Scientist: The target is prefoldin subunit alpha from a Micrarchaeota archaeon: MKQEEILAHARMYSQQKQAVEKEVEKLSVSLMELRNSVKTVEELEENAGLVPIGGGAFVHADLHKEKVVIPIGSGYAKEYTPKDADKEISKRIELTENALKKMRGELGKIDEQMARLEKEYRALKKE

The starting antibody Fv, numbered sequentially along each chain (HC and LC), is: VH: EVQLVESGGGLVQPGGSLRLSCAASGFTFSAYAMDWVRQAPGKGLEWVADVDPDDGDAIYNQRFKGRFTLSVDRSKNTLYLQMNSLRAEDTAVYYCARLSETLFGFHYWGQGTLVTVSS VL: DIQMTQSPSSLSASVGDRVTITCKASQDVGDALAWYQQKPGKAPKLLIYSADSLQTGVPSRFSGSGSGTDFTLTISSLQPEDFATYYCQQLDEFPFTFGQGTKVEIK

Here is the predicted structure of the unmutated complex.
């Protein structure tokens, strides 16, 4: 493979890697939030809490654990019992974990191609 | 996350020897070329050597060939720089760096380890 | 060995200035050139790879240009965090030599 071809492929794979890494980061944050949410639902007790109202602001509230409200898309949300909320959030955790596994598999494939290009590049630089 | 951590720097007398280590993590160690780059106090960067950790093939700056030797321990993901017959001019911070995925630059660097060669 | 010569060796500039640093290779290195920023006590930071490609996470005020033997790093509007020493490096053939550095100081 000629040097120009190696560089073009390296740039392509680097860009692909950056895009996948961004997606992995987004999914990792989502997963952390989902895990915190399920932990909160499982440990939920009636007490005083803070409810976000946007712009970094909160209001004080009395928390009640009979119902948990979870977004379901298109601006709608659904009420769940704590048990059903745990099940729904746990399902979302599983889906997010599977997406992360797939993305990390893609990173592995990109790394293999980059390692091959590095060996070709090294051979050229030794002449 | 790619991490490189150098160690083994210190004070050594002229004519002495010192072995630097670079512990690597967060990537497939055998897949990427790794380099040593040094910087004397108040001076610029100087490339020292490059190794392919897969087979141990090393290329040295001619100024250091015969005095400096790279080796790898793939079981520990660690690169070594053996420095012999040290001189005052070898006083520098020694950096370990890994070649970028894009091949035309070193994106990953350790914090450096200081070698002082003085009586 | 390929010699890399930077100009100027140092410069003084104010925040907001356009800064241009040049690097000249003693032979054709194609696009195999990188630019680094280094602050005192820190490892070098890759800014530009392959002569003109911006490394992820580097502000867009940094740009690289050139090919062959003559290369330029440009900072379009100097910021307080940009006062540092800048190095070029060729990666066309071993040994991967650096320029002598350009120190950018506050005026």
């Amino acid at each position: 493979m000629k040097q120009e071809e190696i560089l073009a492929h390296a740039r392509m794979y680097s860009q692909q890697k950056q895009a996948v890494e961004k997606e992995v980061e987004k999914l990792s944050v989502s997963l952390m939030e989902l895990r915190n949410s399920v932990k909160t639902v499982e440990e939920l007790e009636e007490n005083a809490g803070l409810v976000p109202i946007g712009g970094g602001a909160f209001v004080h509230a009395d928390l009640h654990k009979e119902k948990v409200v979870i977004p379901i898309g298109s601006g709608y949300a659904k009420e769940y019992t704590p048990k059903d909320a745990d099940k729904e959030i746990s399902k979302r955790i599983e889906l997010t974990e599977n997406a992360l596994k797939k993305m990390r598999g893609e990173l592995g494939k990109i790394d293999e191609q980059m390692a091959r290009l590095e060996k070709e590049y090294r051979a050229l630089k030794k002449e | 996350e790619v991490q490189l951590v150098e160690s083994g720097g210190g004070l050594v007398q002229p004519g002495g020897s010192l072995r630097l280590s670079c512990a690597a993590s967060g990537f497939t160690f055998s897949a990427y070329a790794m380099d040593w780059v040094r910087q004397a106090p108040g001076k610029g960067l100087e490339w020292v050597a490059d190794v392919d950790p897969d087979d141990g093939d090393a290329i040295y700056n001619q100024r250091f060939k015969g005095r400096f030797t790279l080796s790898v321990d793939r079981s520990k993901n660690t690169l070594y720089l053996q420095m012999n017959s040290l001189r005052a001019e070898d006083t520098a911070v020694y950096y370990c760096a890994r070649l970028s995925e894009t091949l035309f630059g070193f994106h990953y660097w350790g914090q450096g380890t200081l070698v002082t060669v003085s009586s | 060995d390929i010699q890399m010569t930077q100009s100027p060796s140092s410069l003084s500039a104010s925040v907001g200035d356009r800064v241009t640093i040049t690097c000249k290779a003693s032979q054709d290195v194609g696009d195999a050139l990188a630019w680094y920023q280094q602050k005192p006590g820190k490892a070098p930071k890759l800014l530009i790879y392959s002569a003109d490609s911006l490394q992820t996470g580097v502000p867009s005020r940094f740009s690289g240009s050139g090919s062959g033997t003559d290369f330029t790093l440009t900072i379009s509007s100097l910021q307080p965090e940009d006062f540092a020493t800048y190095y070029c490096q060729q990666l066309d053939e071993f040994p991967f030599t650096f320029g002598q550095g350009t120190k950018v100081e506050i005026k």

Colleague: All the structures and binding effects here are predicted by computation, not measured.

Scientist: What happens with HC D57Q plus LC L91Y, E93D and F94Y?

Colleague: Predicted binding is weaker, so the parent stays. HC D57 forms salt bridges with target R122 and K126, which neutral glutamine cannot do. That may contribute, but the mutant's pose is uncertain and no change is tested alone.

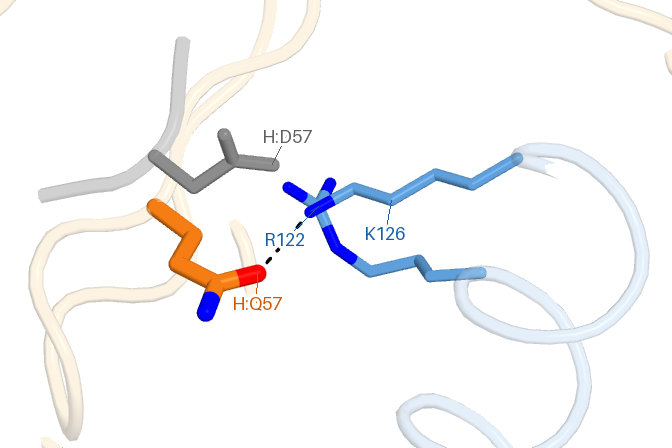
HC D57Q near target R122 and K126, with the old side chain gray, the new one orange and target residues blue. In every panel, a dashed line is a polar contact in that particular model; some don't hold up in repeat predictions, and the text doesn't count them.

Scientist: How about HC Y32F and A58I with LC D52N and S53E?

Colleague: Predicted binding is about level, and we keep the parent. The changes remove the hydroxyl of HC Y32, which hydrogen-bonds to target D111, and the charge of LC D52, which pairs with target R11. Without a reliable pose, I can't say whether anything compensates.

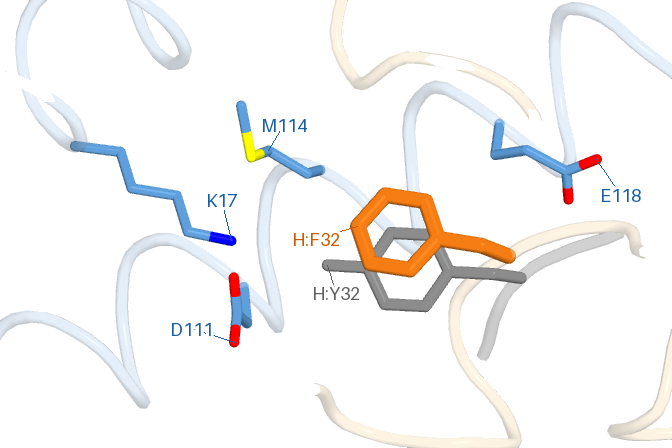
HC Y32F with target K17, D111, M114 and E118.

Scientist: And HC Y32W alone?

Colleague: It is expected to make little difference and isn't kept. Tryptophan trades the hydrogen bond to target D111 for packing against M114, A115 and E118, perhaps an even exchange.

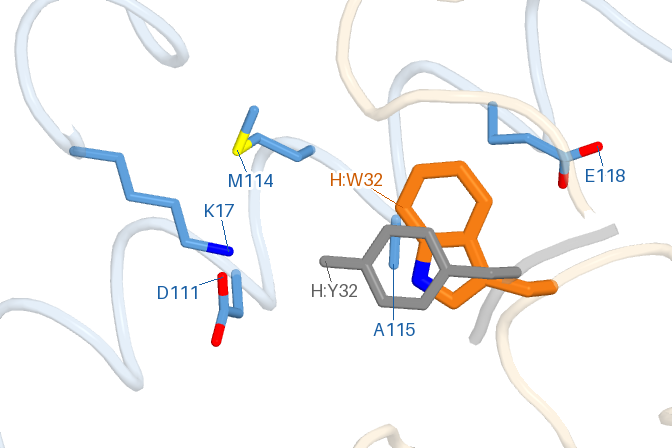
HC Y32W with target K17, D111, M114, A115 and E118.

Scientist: What about HC D50V, V51R and D54S with LC L91R?

Colleague: That set is expected to hurt, so it is dropped. In the parent, HC D50 and D54 pair with target R122 and K119. Removing acids and adding arginines plausibly suits this positive patch poorly, though the new contacts are unresolved.

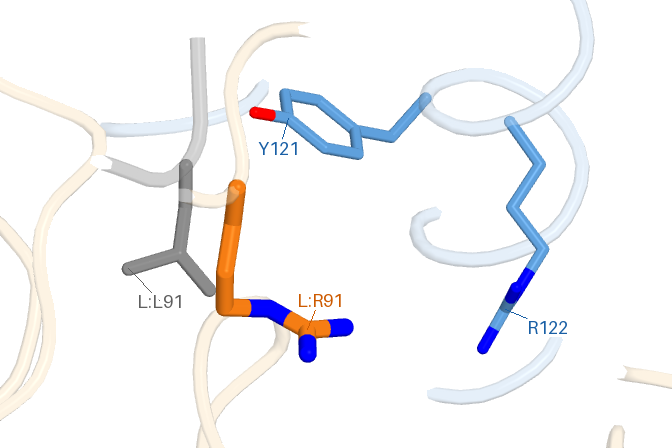
LC L91R with target Y121 and R122.

Scientist: What does LC D92F do?

Colleague: Predicted binding hardly moves, and the parent stands. Aspartate, in CDR-L3, holds target K125 through a salt bridge and a backbone hydrogen bond, whereas phenylalanine only grazes Q3 and K125. LC F96 gains contact with that lysine, possibly offsetting the loss.

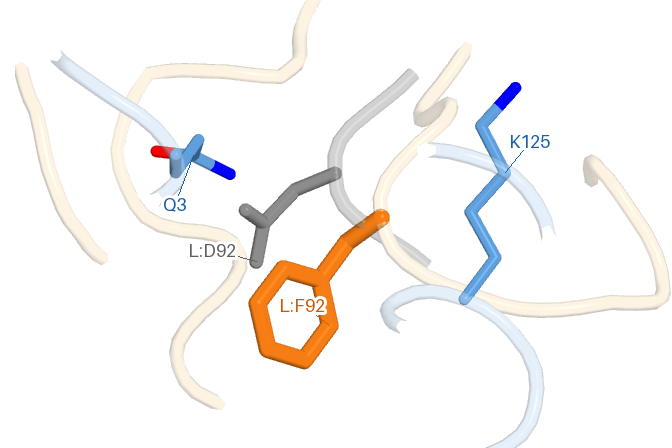
LC D92F with target Q3 and K125.

Scientist: And LC T56K?

Colleague: No real effect is predicted, so threonine stays. Either side chain merely brushes target Q18 from CDR-L2, and the added charge finds no partner.

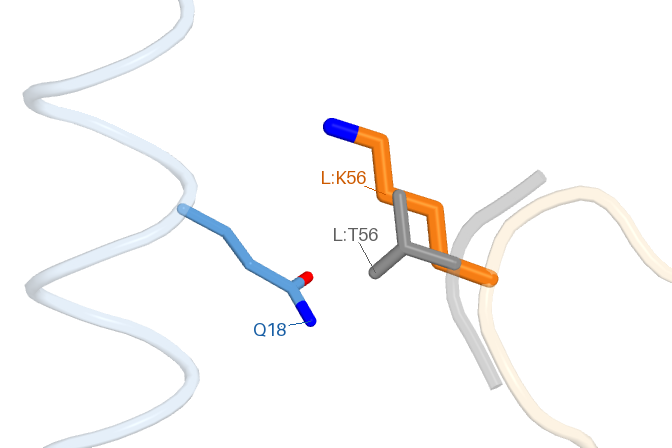
LC T56K with target Q18.

Scientist: What about HC E101P?

Colleague: This mutant is predicted to bind better and becomes the parent. In CDR-H3, glutamate lies against target M114 and forms a salt bridge with K17. Proline gives up that bridge and rests against K17 and D111. It may help by stiffening the loop or removing an acid near target D111 and E118.

Contacts shift elsewhere too: LC T56 gains a hydrogen bond to target E21, while HC D54 loses its salt bridge to K119.

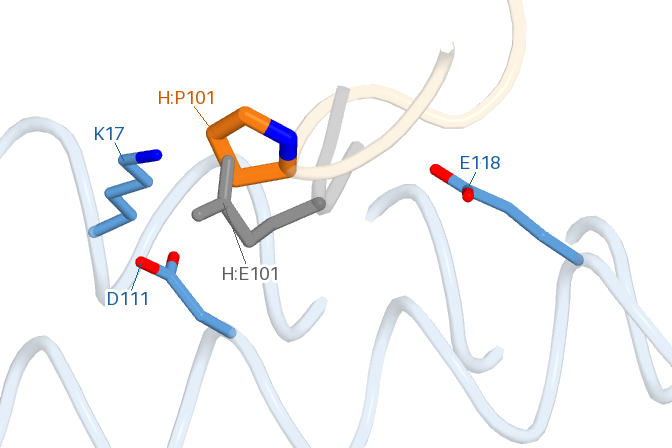
HC E101P with target K17, D111 and E118, the old binder overlaid on the new pose.

Scientist: On that parent, how does LC D92N fare?

Colleague: It is predicted to bind worse, and aspartate stays. Asparagine loses the salt bridge to target K125 and a hydrogen bond to Y121, keeping only glancing contact. Those bonds may matter in this parent, but phenylalanine was tolerated earlier, so charge alone is an incomplete explanation.

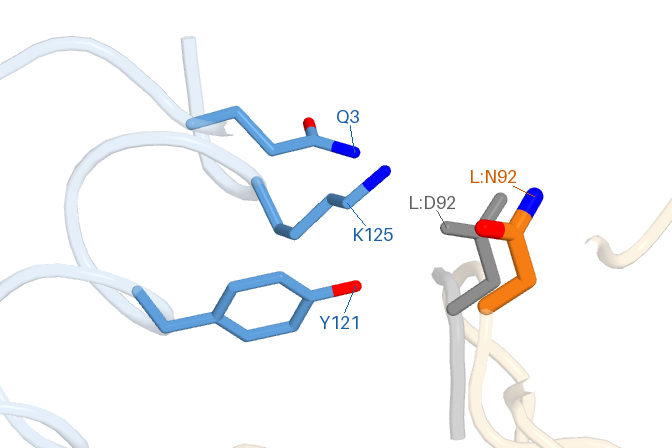
LC D92N with target Q3, Y121 and K125.

Scientist: Suppose we combine HC D50Q, V51E and P101N with LC T56K?

Colleague: Predicted binding is much weaker, so none is kept. The changes remove the acid facing target R122, the proline beside K17 and D111, and the threonine bonded to E21. No dependable pose emerges to show which loss matters.

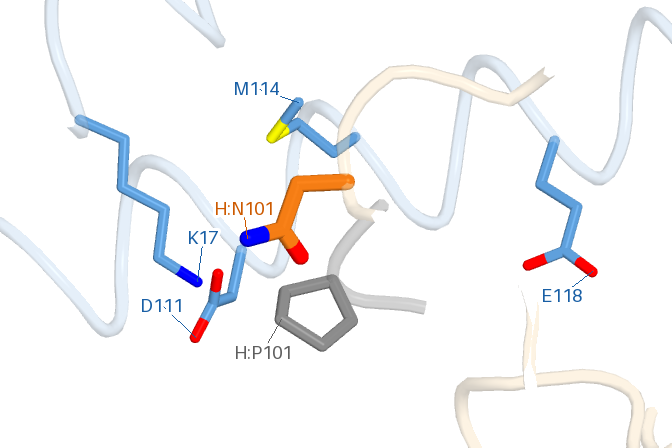
HC P101N with target K17, D111, M114 and E118.

Scientist: And HC D57E, S100Y, P101V and T102H?

Colleague: Together they are expected to hurt badly, and the parent is retained. HC S100 hydrogen-bonds to target E118, with P101 and T102 also near the helix. Larger residues might crowd this stretch, and glutamate might misplace the charge facing target R122 and K126, but the mutant can't be placed with confidence.

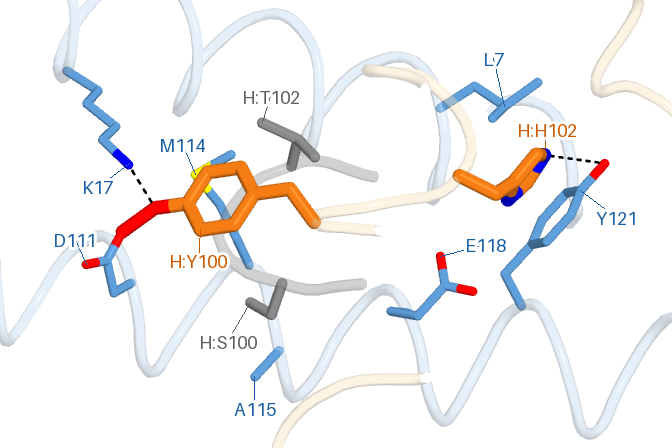
HC S100Y and T102H with target L7, K17, D111, M114, A115, E118 and Y121.

Scientist: What comes of HC A33I?

Colleague: It is expected to help, and we carry it forward. Alanine, in CDR-H1, scarcely reaches target K119 and R122, while isoleucine nestles against both. Lysine and arginine have hydrocarbon stems beneath their charged tips, so a larger nonpolar side chain probably fills useful space here.

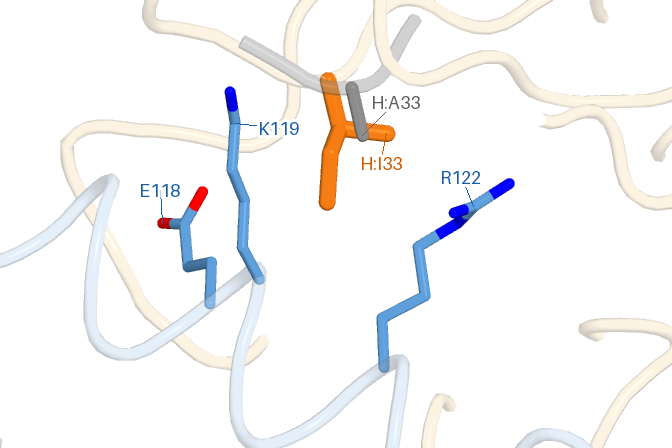
HC A33I with target E118, K119 and R122.

Scientist: How about HC L99K and T102S with LC A32L and D92R?

Colleague: Predicted binding is stronger, making this the new parent. HC K99 forms a salt bridge with target E118, where leucine offered only packing, and HC S102 settles more closely against M114 and E118. LC L32 reaches target L7, where alanine had no lasting contact. LC R92 pairs with target E4, although it loses the bridge to K125 and now sits near that like charge.

Meanwhile, HC F104 shifts from target L7 and Y121 toward A10. Better charge matching and nonpolar packing could both contribute, but no single change can take the credit.

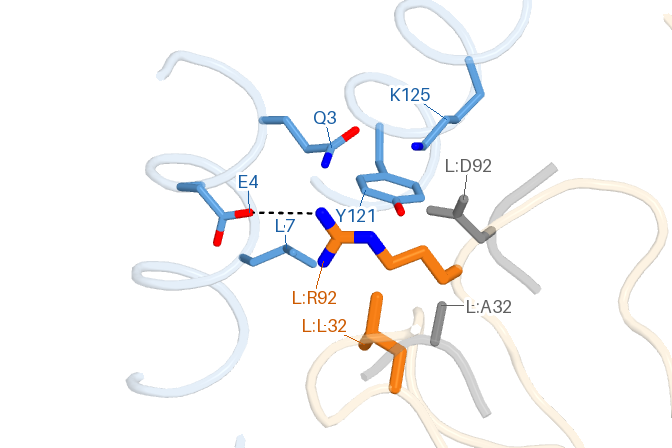
LC D92R and A32L with target Q3, E4, L7, Y121 and K125.

Scientist: What about LC L54I?

Colleague: The prediction is essentially unchanged, so leucine remains. This position hydrogen-bonds to target Q18 through the backbone, which isoleucine does too.

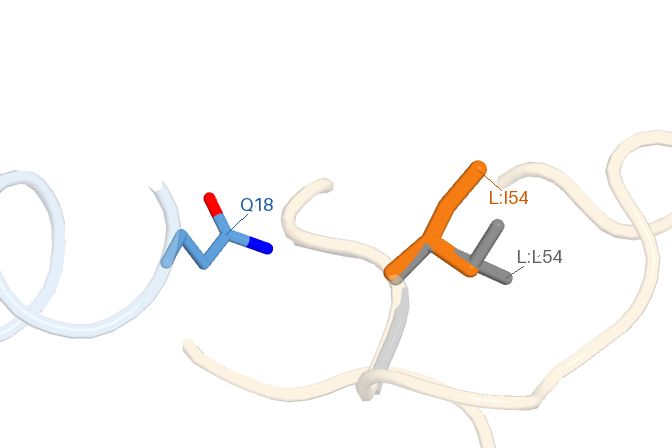
LC L54I with target Q18.

Scientist: And HC A31Y?

Colleague: It is predicted to bind about as well, and isn't adopted. Alanine skims target A115 and K119, whereas tyrosine leans on E112. The added contact apparently offers little.

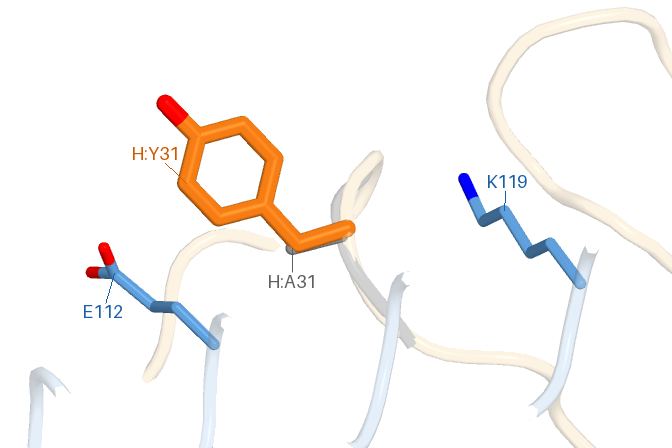
HC A31Y with target E112 and K119.

Scientist: What does LC R92N do?

Colleague: Predicted binding stays much the same, so arginine remains. Asparagine loses the salt bridge to target E4, but avoids the like charge of K125 and hydrogen-bonds to Y121 and K125. It made no such bonds in the earlier parent, which suggests that this position's value depends on its surroundings.

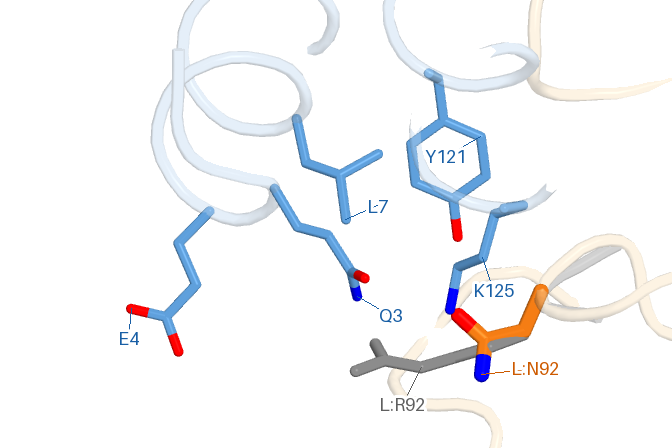
LC R92N with target Q3, E4, L7, Y121 and K125.

Scientist: And HC P101R and F104K with LC D31S and L91F?

Colleague: This mutant is predicted to bind far worse and is set aside. HC R101 gains salt bridges to target D111 and E118. However, HC K104 offers just a hydrogen bond to target S14, where phenylalanine covered A10, R11, S14 and M114. LC S31 loses the bridge to target R11, and LC position 91 remains only lightly in touch with Y121. Losing the ring, the acid or the proline's rigidity may outweigh the new bridges.

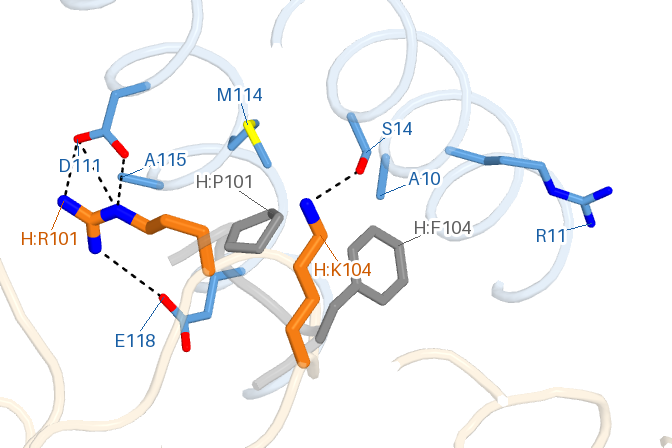
HC P101R and F104K with target A10, R11, S14, D111, M114, A115 and E118.

Scientist: Which design is best overall?

Colleague: The one carrying HC A33I, L99K, E101P and T102S with LC A32L and D92R. It is predicted to bind far better than the start, with a confidently modelled interface.

Its sequence is: VH: EVQLVESGGGLVQPGGSLRLSCAASGFTFSAYIMDWVRQAPGKGLEWVADVDPDDGDAIYNQRFKGRFTLSVDRSKNTLYLQMNSLRAEDTAVYYCARKSPSLFGFHYWGQGTLVTVSS VL: DIQMTQSPSSLSASVGDRVTITCKASQDVGDLLAWYQQKPGKAPKLLIYSADSLQTGVPSRFSGSGSGTDFTLTISSLQPEDFATYYCQQLREFPFTFGQGTKVEIK

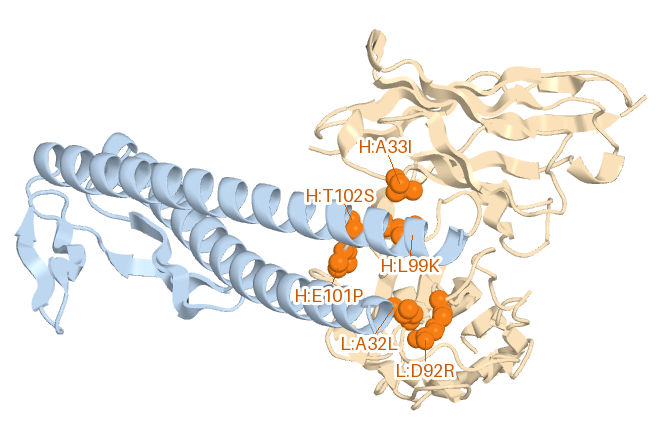
The final complex, with the target pale blue, the binder pale orange and side chains that differ from the start as orange spheres.

Scientist: So what does this target want from a binder?

Colleague: The predictions favor nonpolar packing on its helices, bordered by matched charges. Proline at HC 101 and isoleucine at HC 33 have the clearest support, since each is expected to help as a single change. In the final model, HC L103 and F104 and LC L32 cover the surface around target L7, A10, M114, L117 and Y121.

Acids at HC 50, 52 and 57 meet target K119, R122 and K126, while LC D31 and E93 meet R11 and K125. Lysine at HC 99 faces target E118, beside small serines at HC 100 and 102. These roles are inferred from contacts and grouped changes. LC 92 depends on context, with arginine and asparagine comparable in the final design.

Extra bulk at HC 31 or 32 brings no predicted gain. The predictions discourage combinations that strip the CDR-H2 acids, enlarge HC 100 to 102, or replace the CDR-H3 proline and phenylalanine with charged residues, even when new salt bridges form.